# Side-chain swaps in an antibody Fv against a DUF4926 protein

The surface covered by this antibody Fv joined a set of strands to neighbouring loops. The strands displayed aromatic and aliphatic side chains beside a cluster of charges, while the loops offered acidic groups, glycines and a histidine. The target was a DUF4926 domain-containing protein from Pseudomonadota.

Target sequence: MALKFVVCVQKEGLGDFDGDDLTIGRLYEIVEEDAGHGMARVIDDSGEDFLYPTTCFEAVSVSEPTAHRLHEMLALAA

Starting binder: VH: QVQLVQSGAEVKKPGASVKVSCKAFGYSFKKYLTHWVRQAPGQGLEWVGWIIPAYGLTNYAQKFQGRVTMTRDTSISTAYMELSRLRSDDTAVYYCAREYDPKEKESIWGQGTMVTVSS VL: DIQMTQSPSSVSASVGDRVTIACRASESVESYLNWYQQRPGKAPQLLIYAASNLQSGVPSRFSGSGSGTDFTLTINSLQPEDFATYYCQQTGYLHTTFGGGTKLEIK

A model of the two together, with the target as the first chain:
């Protein structure tokens, strides 16, 4: 399956959000676009995947070679 | 083994609060929604709310807004539900449950915690 | 929140019968619908996820169908152990909701 990415565009209204693992303006890899309940499963700044409301993100199109490069770079940064 | 283990039964008076715990075993507690669902005697299932343990985001059913607080302690993989200003019609079994994910291949519910509210 | 309406509220049937239970959502939930079986005194157990997928270990006499707003759970060749209450649950929105339940009595 094709690798997919999003940009975090807001994190308002996340209740008791007490982590800094999501940064507005930063690119993130999606593991699961539709995880139910209006959620997506996203690899956040911690390098692990977690559920976030889809309203936090905007989809981003990248070329397939760039997608693979990003995937490897994000895996190494973890 | 993958399981959810809840705290024991509670008897409370009207106006009091109750806090039920739900400890997760055998899976990555932070990665999945934890639901709270209650069932009054002889009645159906009623969703109370959910929490995302990784960062504490909660959503509560409208009926419980202002009376329920859901929290967690990720260091001990435990979710909590506190319900305040108890009334007799809050008498129910309270369940915690992990959101079902086919990749995990297991449906996980706690054993339930009976909360009895009587004067 | 999305209203989930189950019908009938109870049904009495004999061993060997085919039983169909309906669940209707007030708005489309696509295929985000689960079915649970709950025996007296026990936590609910998942039967069907995503409208039609049988959970591991569930007998093949159970099946689910539907999408959007109208869903059915069917039990072919009813067995004595199928005496229980059945619930649908939508998971397509931030707030999940359960149907009111259908009590199946074996007679």
């Amino acid at each position: 399956m094709a690798l997919k990415f999003v940009v975090c565009v807001q994190k308002e209204g996340l209740g008791d959000f007490d982590g800094d693992d999501l940064t507005i303006g930063r690119l993130y890899e999606i593991v699961e676009e539709d995880a139910g309940h209006g959620m997506a499963r996203v690899i956040d700044d911690s390098g692990e995947d977690f559920l976030y409301p889809t309203t936090c993100f905007e989809a981003v199109s990248v070329s397939e070679p760039t997608a693979h490069r990003l995937h490897e770079m994000l895996a190494l940064a973890a | 083994q993958v399981q959810l283990v809840q705290s024991g039964a509670e008897v409370k008076k009207p106006g009091a609060s109750v806090k039920v715990s739900c400890k997760a075993f055998g899976y990555s507690f932070k990665k999945y929604l934890t639901h709270w669902v209650r069932q009054a005697p002889g009645q159906g299932l009623e969703w109370v709310g959910w929490i995302i343990p990784a960062y504490g985001l909660t959503n509560y059913a409208q009926k419980f807004q202002g009376r329920v607080t859901m929290t967690r302690d990720t260091s001990i993989s435990t979710a909590y539900m506190e319900l305040s200003r108890l009334r007799s019609d809050d008498t129910a079994v309270y369940y915690c449950a992990r959101e079902y994910d086919p990749k995990e291949k297991e449906s996980i519910w706690g054993q339930g915690t009976m909360v009895t509210v009587s004067s | 929140d999305i209203q989930m309406t189950q019908s009938p509220s109870s049904v009495s049937a004999s061993v060997g019968d085919r039983v169909t239970i309906a669940c209707r959502a007030s708005e489309s939930v696509e295929s985000y619908l689960n079915w649970y079986q709950q025996r007296p005194g026990k936590a609910p157990q998942l039967l069907i996820y995503a409208a039609s997928n049988l959970q591991s270990g569930v007998p093949s006499r159970f099946s689910g169908s539907g999408s959007g707003t109208d869903f059915t759970l069917t039990i072919n060749s009813l067995q004595p152990e199928d005496f229980a209450t059945y619930y649908c649950q939508q998971t397509g929105y931030l707030h999940t909701t359960f149907g009111g339940g259908t009590k199946l009595e074996i007679k």

All structures were computed, so every effect on binding is a prediction rather than a measurement. Numbering runs sequentially along each chain, without an antibody numbering scheme. Each variant was built from, and compared with, the best design so far, called the current lead.

## Heavy-chain I to N at position 52, light-chain Y to F at position 32

With these swaps in place, the binder was predicted to bind better, and it became the current lead. In CDR-H2, I52 had rested against target M39, whereas N52 hydrogen-bonded to the backbone of target L51. In CDR-L1, losing the tyrosine hydroxyl removed a hydrogen bond to target D34, but F32 lay against both D34 and G36. An amide suits an exposed strand backbone, though either swap could have supplied the gain.

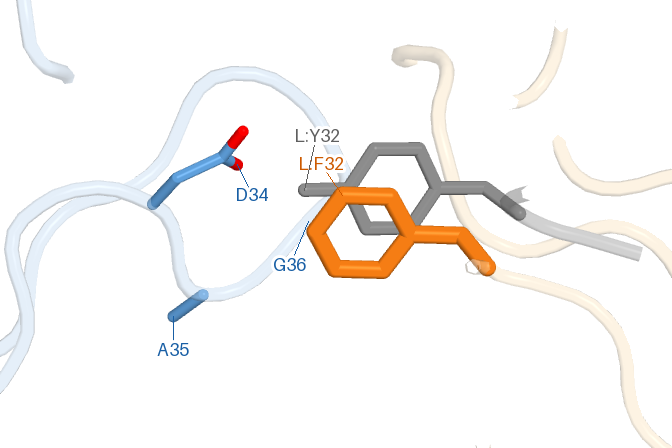
Light-chain Y to F at position 32 (old side chain gray, new orange), with target D34, A35 and G36 in blue. In every panel, a dashed line is a polar contact in that particular model; the discussion ignores those that don't recur across predictions.

## Heavy-chain L to Y at position 33 and W to Y at position 50

Predicted affinity after these swaps was greatly reduced. L33 in CDR-H1 had contacted target H37 and L51, and W50 in CDR-H2 had covered target M39. The variant could not be placed reliably, so disruption of this largely nonpolar fit remained an inference.

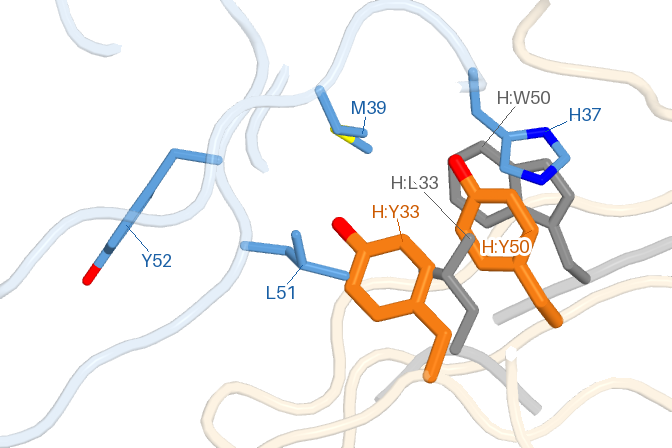
Heavy-chain L to Y at position 33 and W to Y at position 50, with target H37, M39, L51 and Y52.

## Heavy-chain N to G at position 52, light-chain G to T at position 92

When introduced, this pair severely impaired modelled binding. Glycine lacks the amide with which heavy-chain N52 had reached the backbone of target L51. G92 in CDR-L3 had only grazed target H37. No dependable structure emerged to separate their effects.

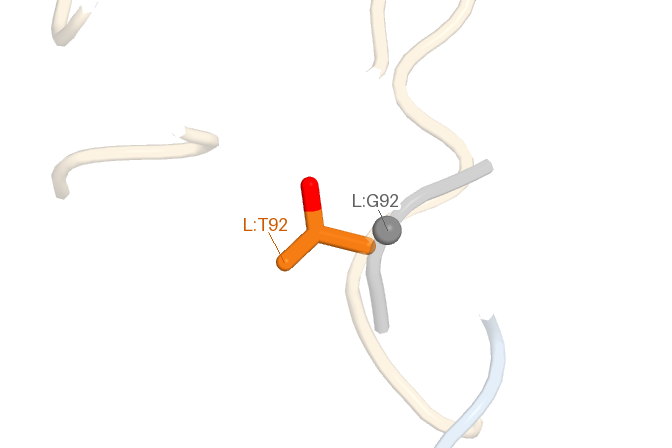
Light-chain G to T at position 92, with no target residue near enough to draw.

## Heavy-chain K to I at position 31 and Y to W at position 55

This variant was expected to bind far worse. K31 in CDR-H1 had formed salt bridges with target E48 and D49, while Y55 in CDR-H2 had nestled against target F17 and Y52. The new arrangement was uncertain, but lost charge or a bulkier ring could have been responsible.

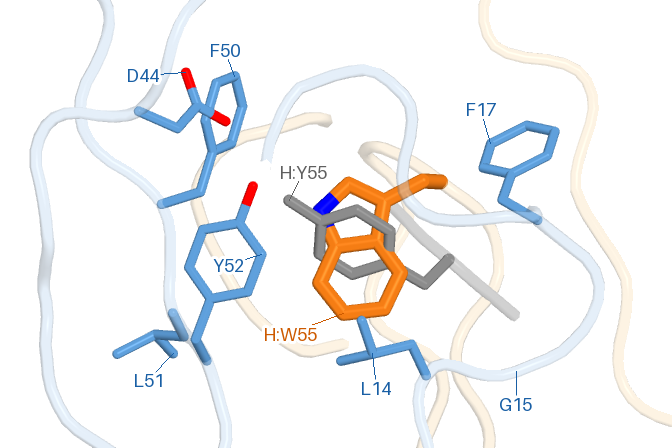
Heavy-chain Y to W at position 55, with target residues including F17, F50 and Y52.

## Heavy-chain E to S at position 106, light-chain F to R at position 32

Computed affinity improved, and both swaps were carried forward. Light-chain R32 kept the phenylalanine's contacts with target D34 and G36, reached A35, and engaged D34 through a salt bridge and a hydrogen bond to its backbone. Position 106 in CDR-H3 made no lasting contact before or after. Both swaps made the binder more positive, which may have suited this acidic surface.

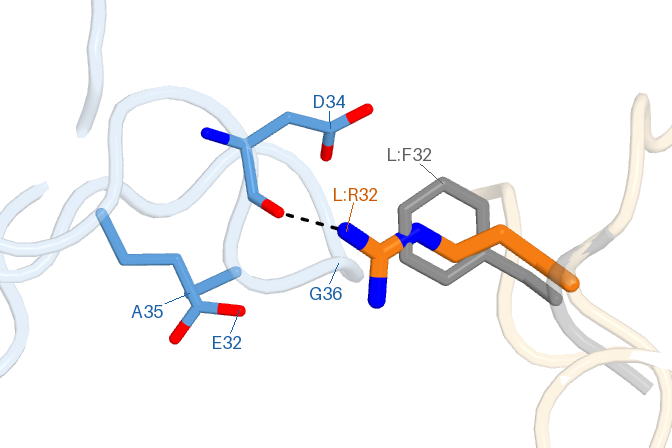
Light-chain F to R at position 32, with target E32, D34, A35 and G36.

## Heavy-chain K to F at position 31, light-chain L to K at position 94

These swaps sharply weakened predicted binding. Heavy-chain F31 retained the backbone hydrogen bond to target R41 and the contact with F50, but lost the salt bridges to E48 and D49, and the binder shifted. Position 94 in CDR-L3 stayed marginal, making the lost bridges the likelier cause.

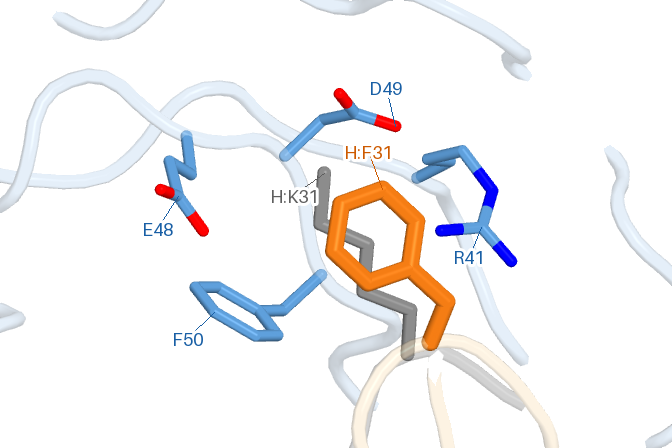
Heavy-chain K to F at position 31, with target R41, E48, D49 and F50.

## Heavy-chain G to V at position 56, light-chain L to N at position 94

With this pair, the binder was predicted to bind about the same, and the current lead stayed. Both positions remained peripheral, heavy-chain 56 in CDR-H2 skimming target D16 and light-chain 94 skimming target H37. Heavy-chain Y55 lost hydrogen bonds to target D16 and Y52 without evident cost.

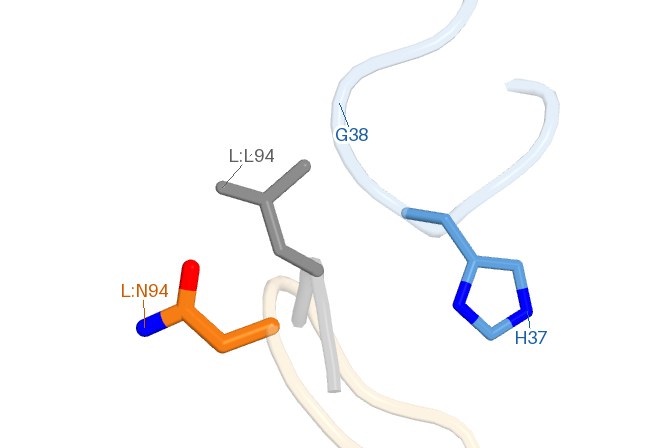
Light-chain L to N at position 94, with target H37 and G38.

## Heavy-chain K to L at position 31, light-chain R to I at position 32

Modelled affinity fell steeply. The lysine had paired with target E48 and D49, and the arginine with target D34. Aliphatic replacements cannot form salt bridges, a plausible explanation, although the variant's own contacts could not be established.

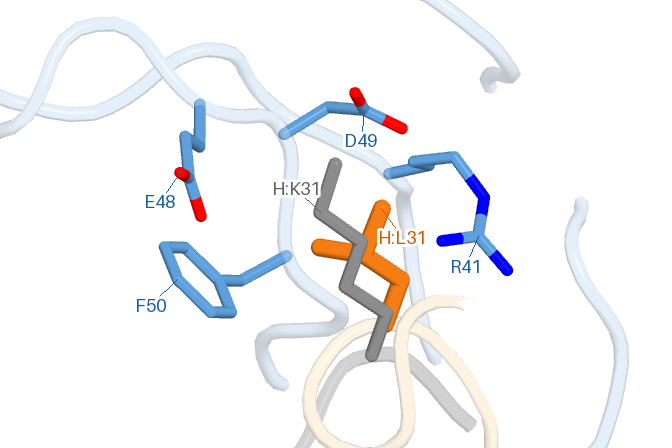
Heavy-chain K to L at position 31, with target R41, E48, D49 and F50.

## Light-chain R to F at position 32 and L to V at position 94

Together these swaps had little effect on predicted binding and were not kept. Light-chain F32 gave up the polar bonds to target D34 but stayed against D34 and G36, while light-chain V94 made fuller contact with target H37. Either valine compensated or that salt bridge mattered little.

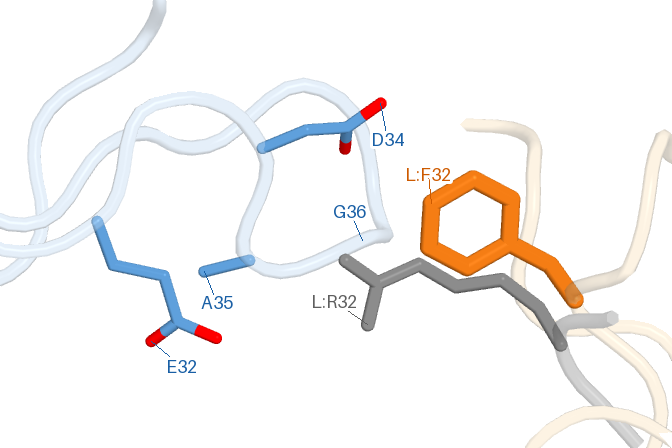
Light-chain R to F at position 32, with target E32, D34, A35 and G36.

## Light-chain G to K at position 92

With this swap alone, the binder was expected to bind better, and it became the current lead. Glycine had made no persistent contact, whereas K92 formed a backbone-to-backbone hydrogen bond with target H37. Because that bond did not involve the side chain, replacing a flexible glycine may have helped by steadying CDR-L3.

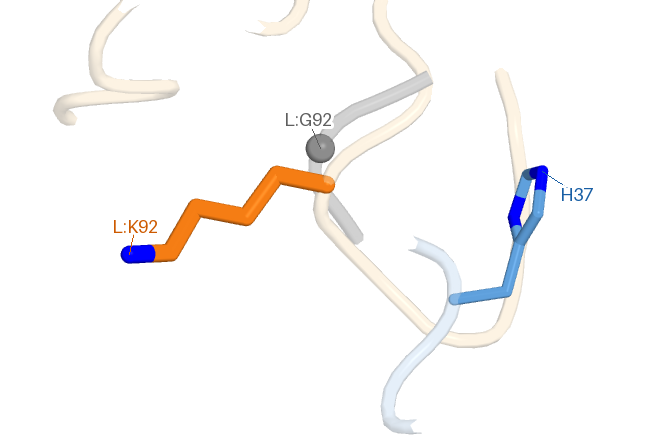
Light-chain G to K at position 92, with target H37.

## Heavy-chain K to E at position 31, light-chain K to G at position 92

Predicted affinity dropped drastically. The binder found no reliable position, but heavy-chain E31 would presumably repel target E48 and D49, the lysine's former partners. Restoring light-chain G92 also undid the swap that had added a backbone bond to target H37.

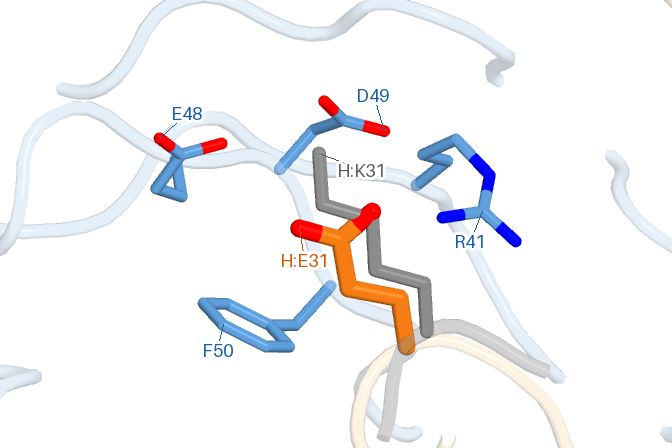
Heavy-chain K to E at position 31, overlaid on the current lead's pose, with target R41, E48, D49 and F50.

## Heavy-chain K to W at position 31, light-chain R to E at position 32

Introducing these swaps greatly impaired computed binding. Tryptophan offered no charge to target E48 and D49, and glutamate put an acid where arginine had paired with target D34. Poor charge matching was a likely cause, though the modelled complex was too uncertain to show it.

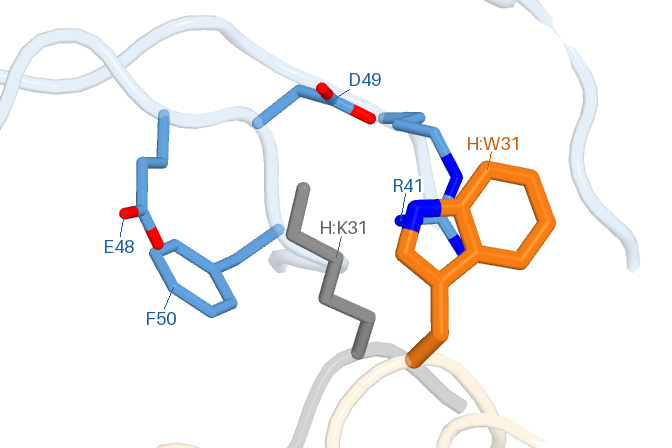
Heavy-chain K to W at position 31, with target R41, E48, D49 and F50.

## Light-chain R to F at position 32 and T to D at position 91

This variant was predicted to bind about as well as the current lead, which was retained. Light-chain F32 lost the salt bridge to target D34, and D91 in CDR-L3 lost threonine's backbone bond with target H37. Light-chain K92 now paired with target D34, perhaps offsetting those losses.

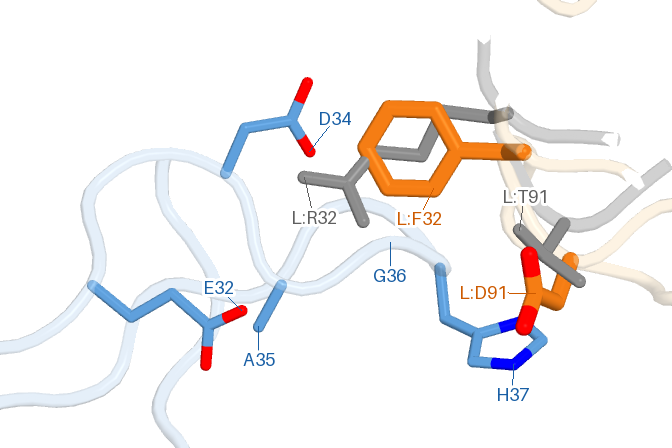
Light-chain R to F at position 32 and T to D at position 91, with target residues including D34, G36 and H37.

## Heavy-chain W to Q at position 50 and G to N at position 56

Expected affinity was reduced. The broad ring of heavy-chain W50 had covered target M39, which Q50 scarcely reached, while position 56 still only brushed target D16. Lost nonpolar contact was a reasonable explanation, but other heavy-chain contacts also rearranged and neither swap was tested alone.

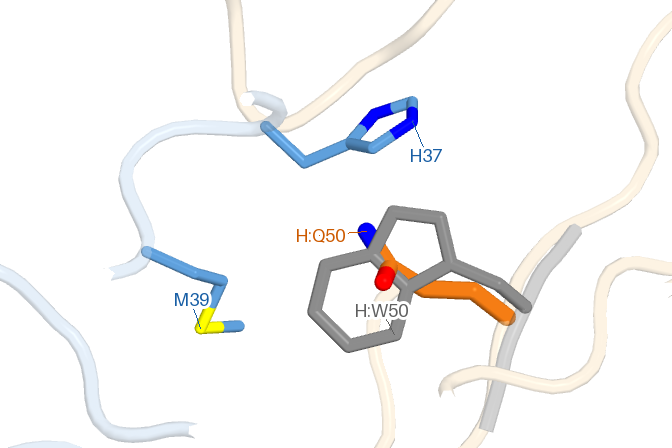
Heavy-chain W to Q at position 50, with target H37 and M39.

## Heavy-chain Y to N at position 55, light-chain T to L at position 96

This pair severely weakened predicted binding. Heavy-chain Y55 had contacted target L14, F17 and Y52 and hydrogen-bonded to the backbones of D16 and L51. The small, polar asparagine kept only the F17 contact. Position 96 in CDR-L3 met target H37 either way, pointing tentatively to the heavy-chain swap.

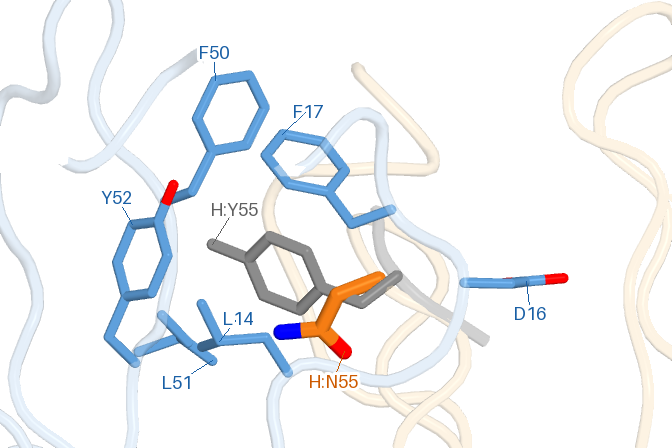
Heavy-chain Y to N at position 55, with target residues including L14, D16, F17 and Y52.

## Heavy-chain Y to I at position 55, light-chain R to K at position 32

With these swaps, the binder was modelled to bind better, and both entered the current lead. Heavy-chain I55 gave up target L14 and L51 but stayed against F17 and Y52, and its backbone bonded to that of F17 as well as D16. This suggested that nonpolar bulk could serve without a ring. Light-chain K32 preserved arginine's polar bonds to target D34, and neither swap could be credited separately.

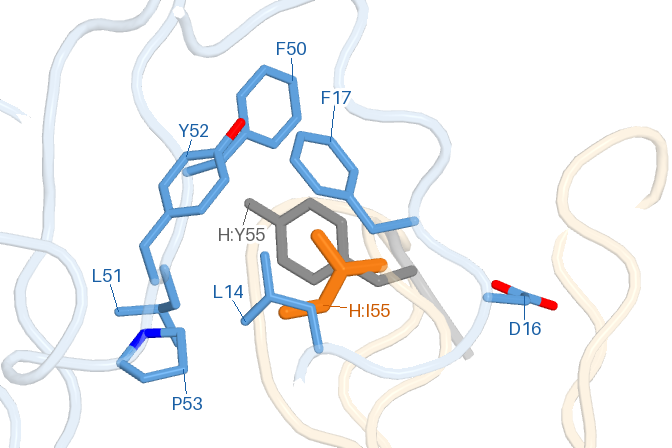
Heavy-chain Y to I at position 55, with target residues including D16, F17, L51 and Y52.

## Heavy-chain D to E at position 101 and P to G at position 102

Predicted affinity was essentially unchanged, and the swaps were not kept. In CDR-H3, E101 maintained the salt bridge to target R41, escaped the like charge of E32 and touched A35. Heavy-chain G102 lost proline's glancing contact with target E32, and heavy-chain K103 lost its bridge to target D49, so gains and losses may have cancelled.

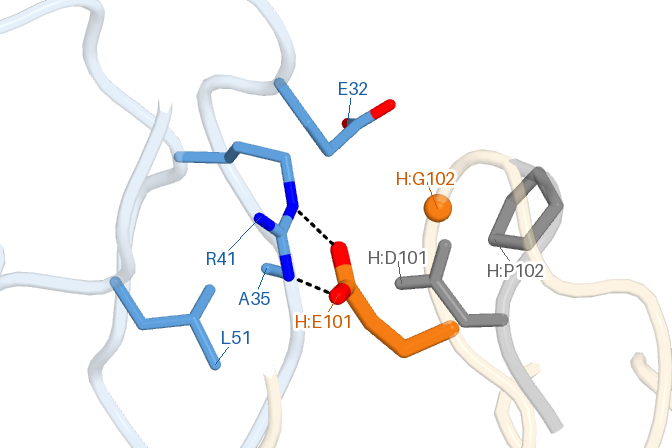
Heavy-chain D to E at position 101 and P to G at position 102, with target E32, A35, R41 and L51.

## The final design and what the target favored

The best design overall carried heavy-chain N52, I55 and S106 with light-chain K32 and K92. It was predicted to bind far better than the start, through a confidently modelled interface.

Final binder: VH: QVQLVQSGAEVKKPGASVKVSCKAFGYSFKKYLTHWVRQAPGQGLEWVGWINPAIGLTNYAQKFQGRVTMTRDTSISTAYMELSRLRSDDTAVYYCAREYDPKEKSSIWGQGTMVTVSS VL: DIQMTQSPSSVSASVGDRVTIACRASESVESKLNWYQQRPGKAPQLLIYAASNLQSGVPSRFSGSGSGTDFTLTINSLQPEDFATYYCQQTKYLHTTFGGGTKLEIK

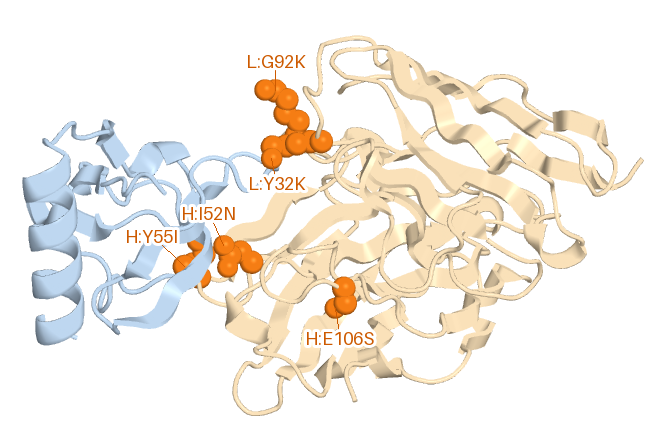
The final complex, with the target pale blue, the binder pale orange and side chains that differ from the start as orange spheres.

Along the target's strands, the predictions favored lysine at heavy-chain 31, facing target E48 and D49. Every variant replacing it fared far worse, although each carried a second swap. They also favored heavy-chain N52 for the backbone of target L51, heavy-chain L33 and W50 against target H37, M39 and L51, and isoleucine or tyrosine at heavy-chain 55 against target F17 and Y52.

In the loops, the favored designs surrounded target H37 with heavy-chain E99 and the backbone of light-chain 91 to 93, where lysine outperformed glycine at 92. Lysine or arginine at light-chain 32 suited target D34, though phenylalanine was tolerated alongside other swaps.

With the caution due to paired swaps, the predictions argued against acids facing target D34, E48 or D49, hydrophobic replacements for heavy-chain K31, smaller side chains at heavy-chain 50, and asparagine or tryptophan at heavy-chain 55.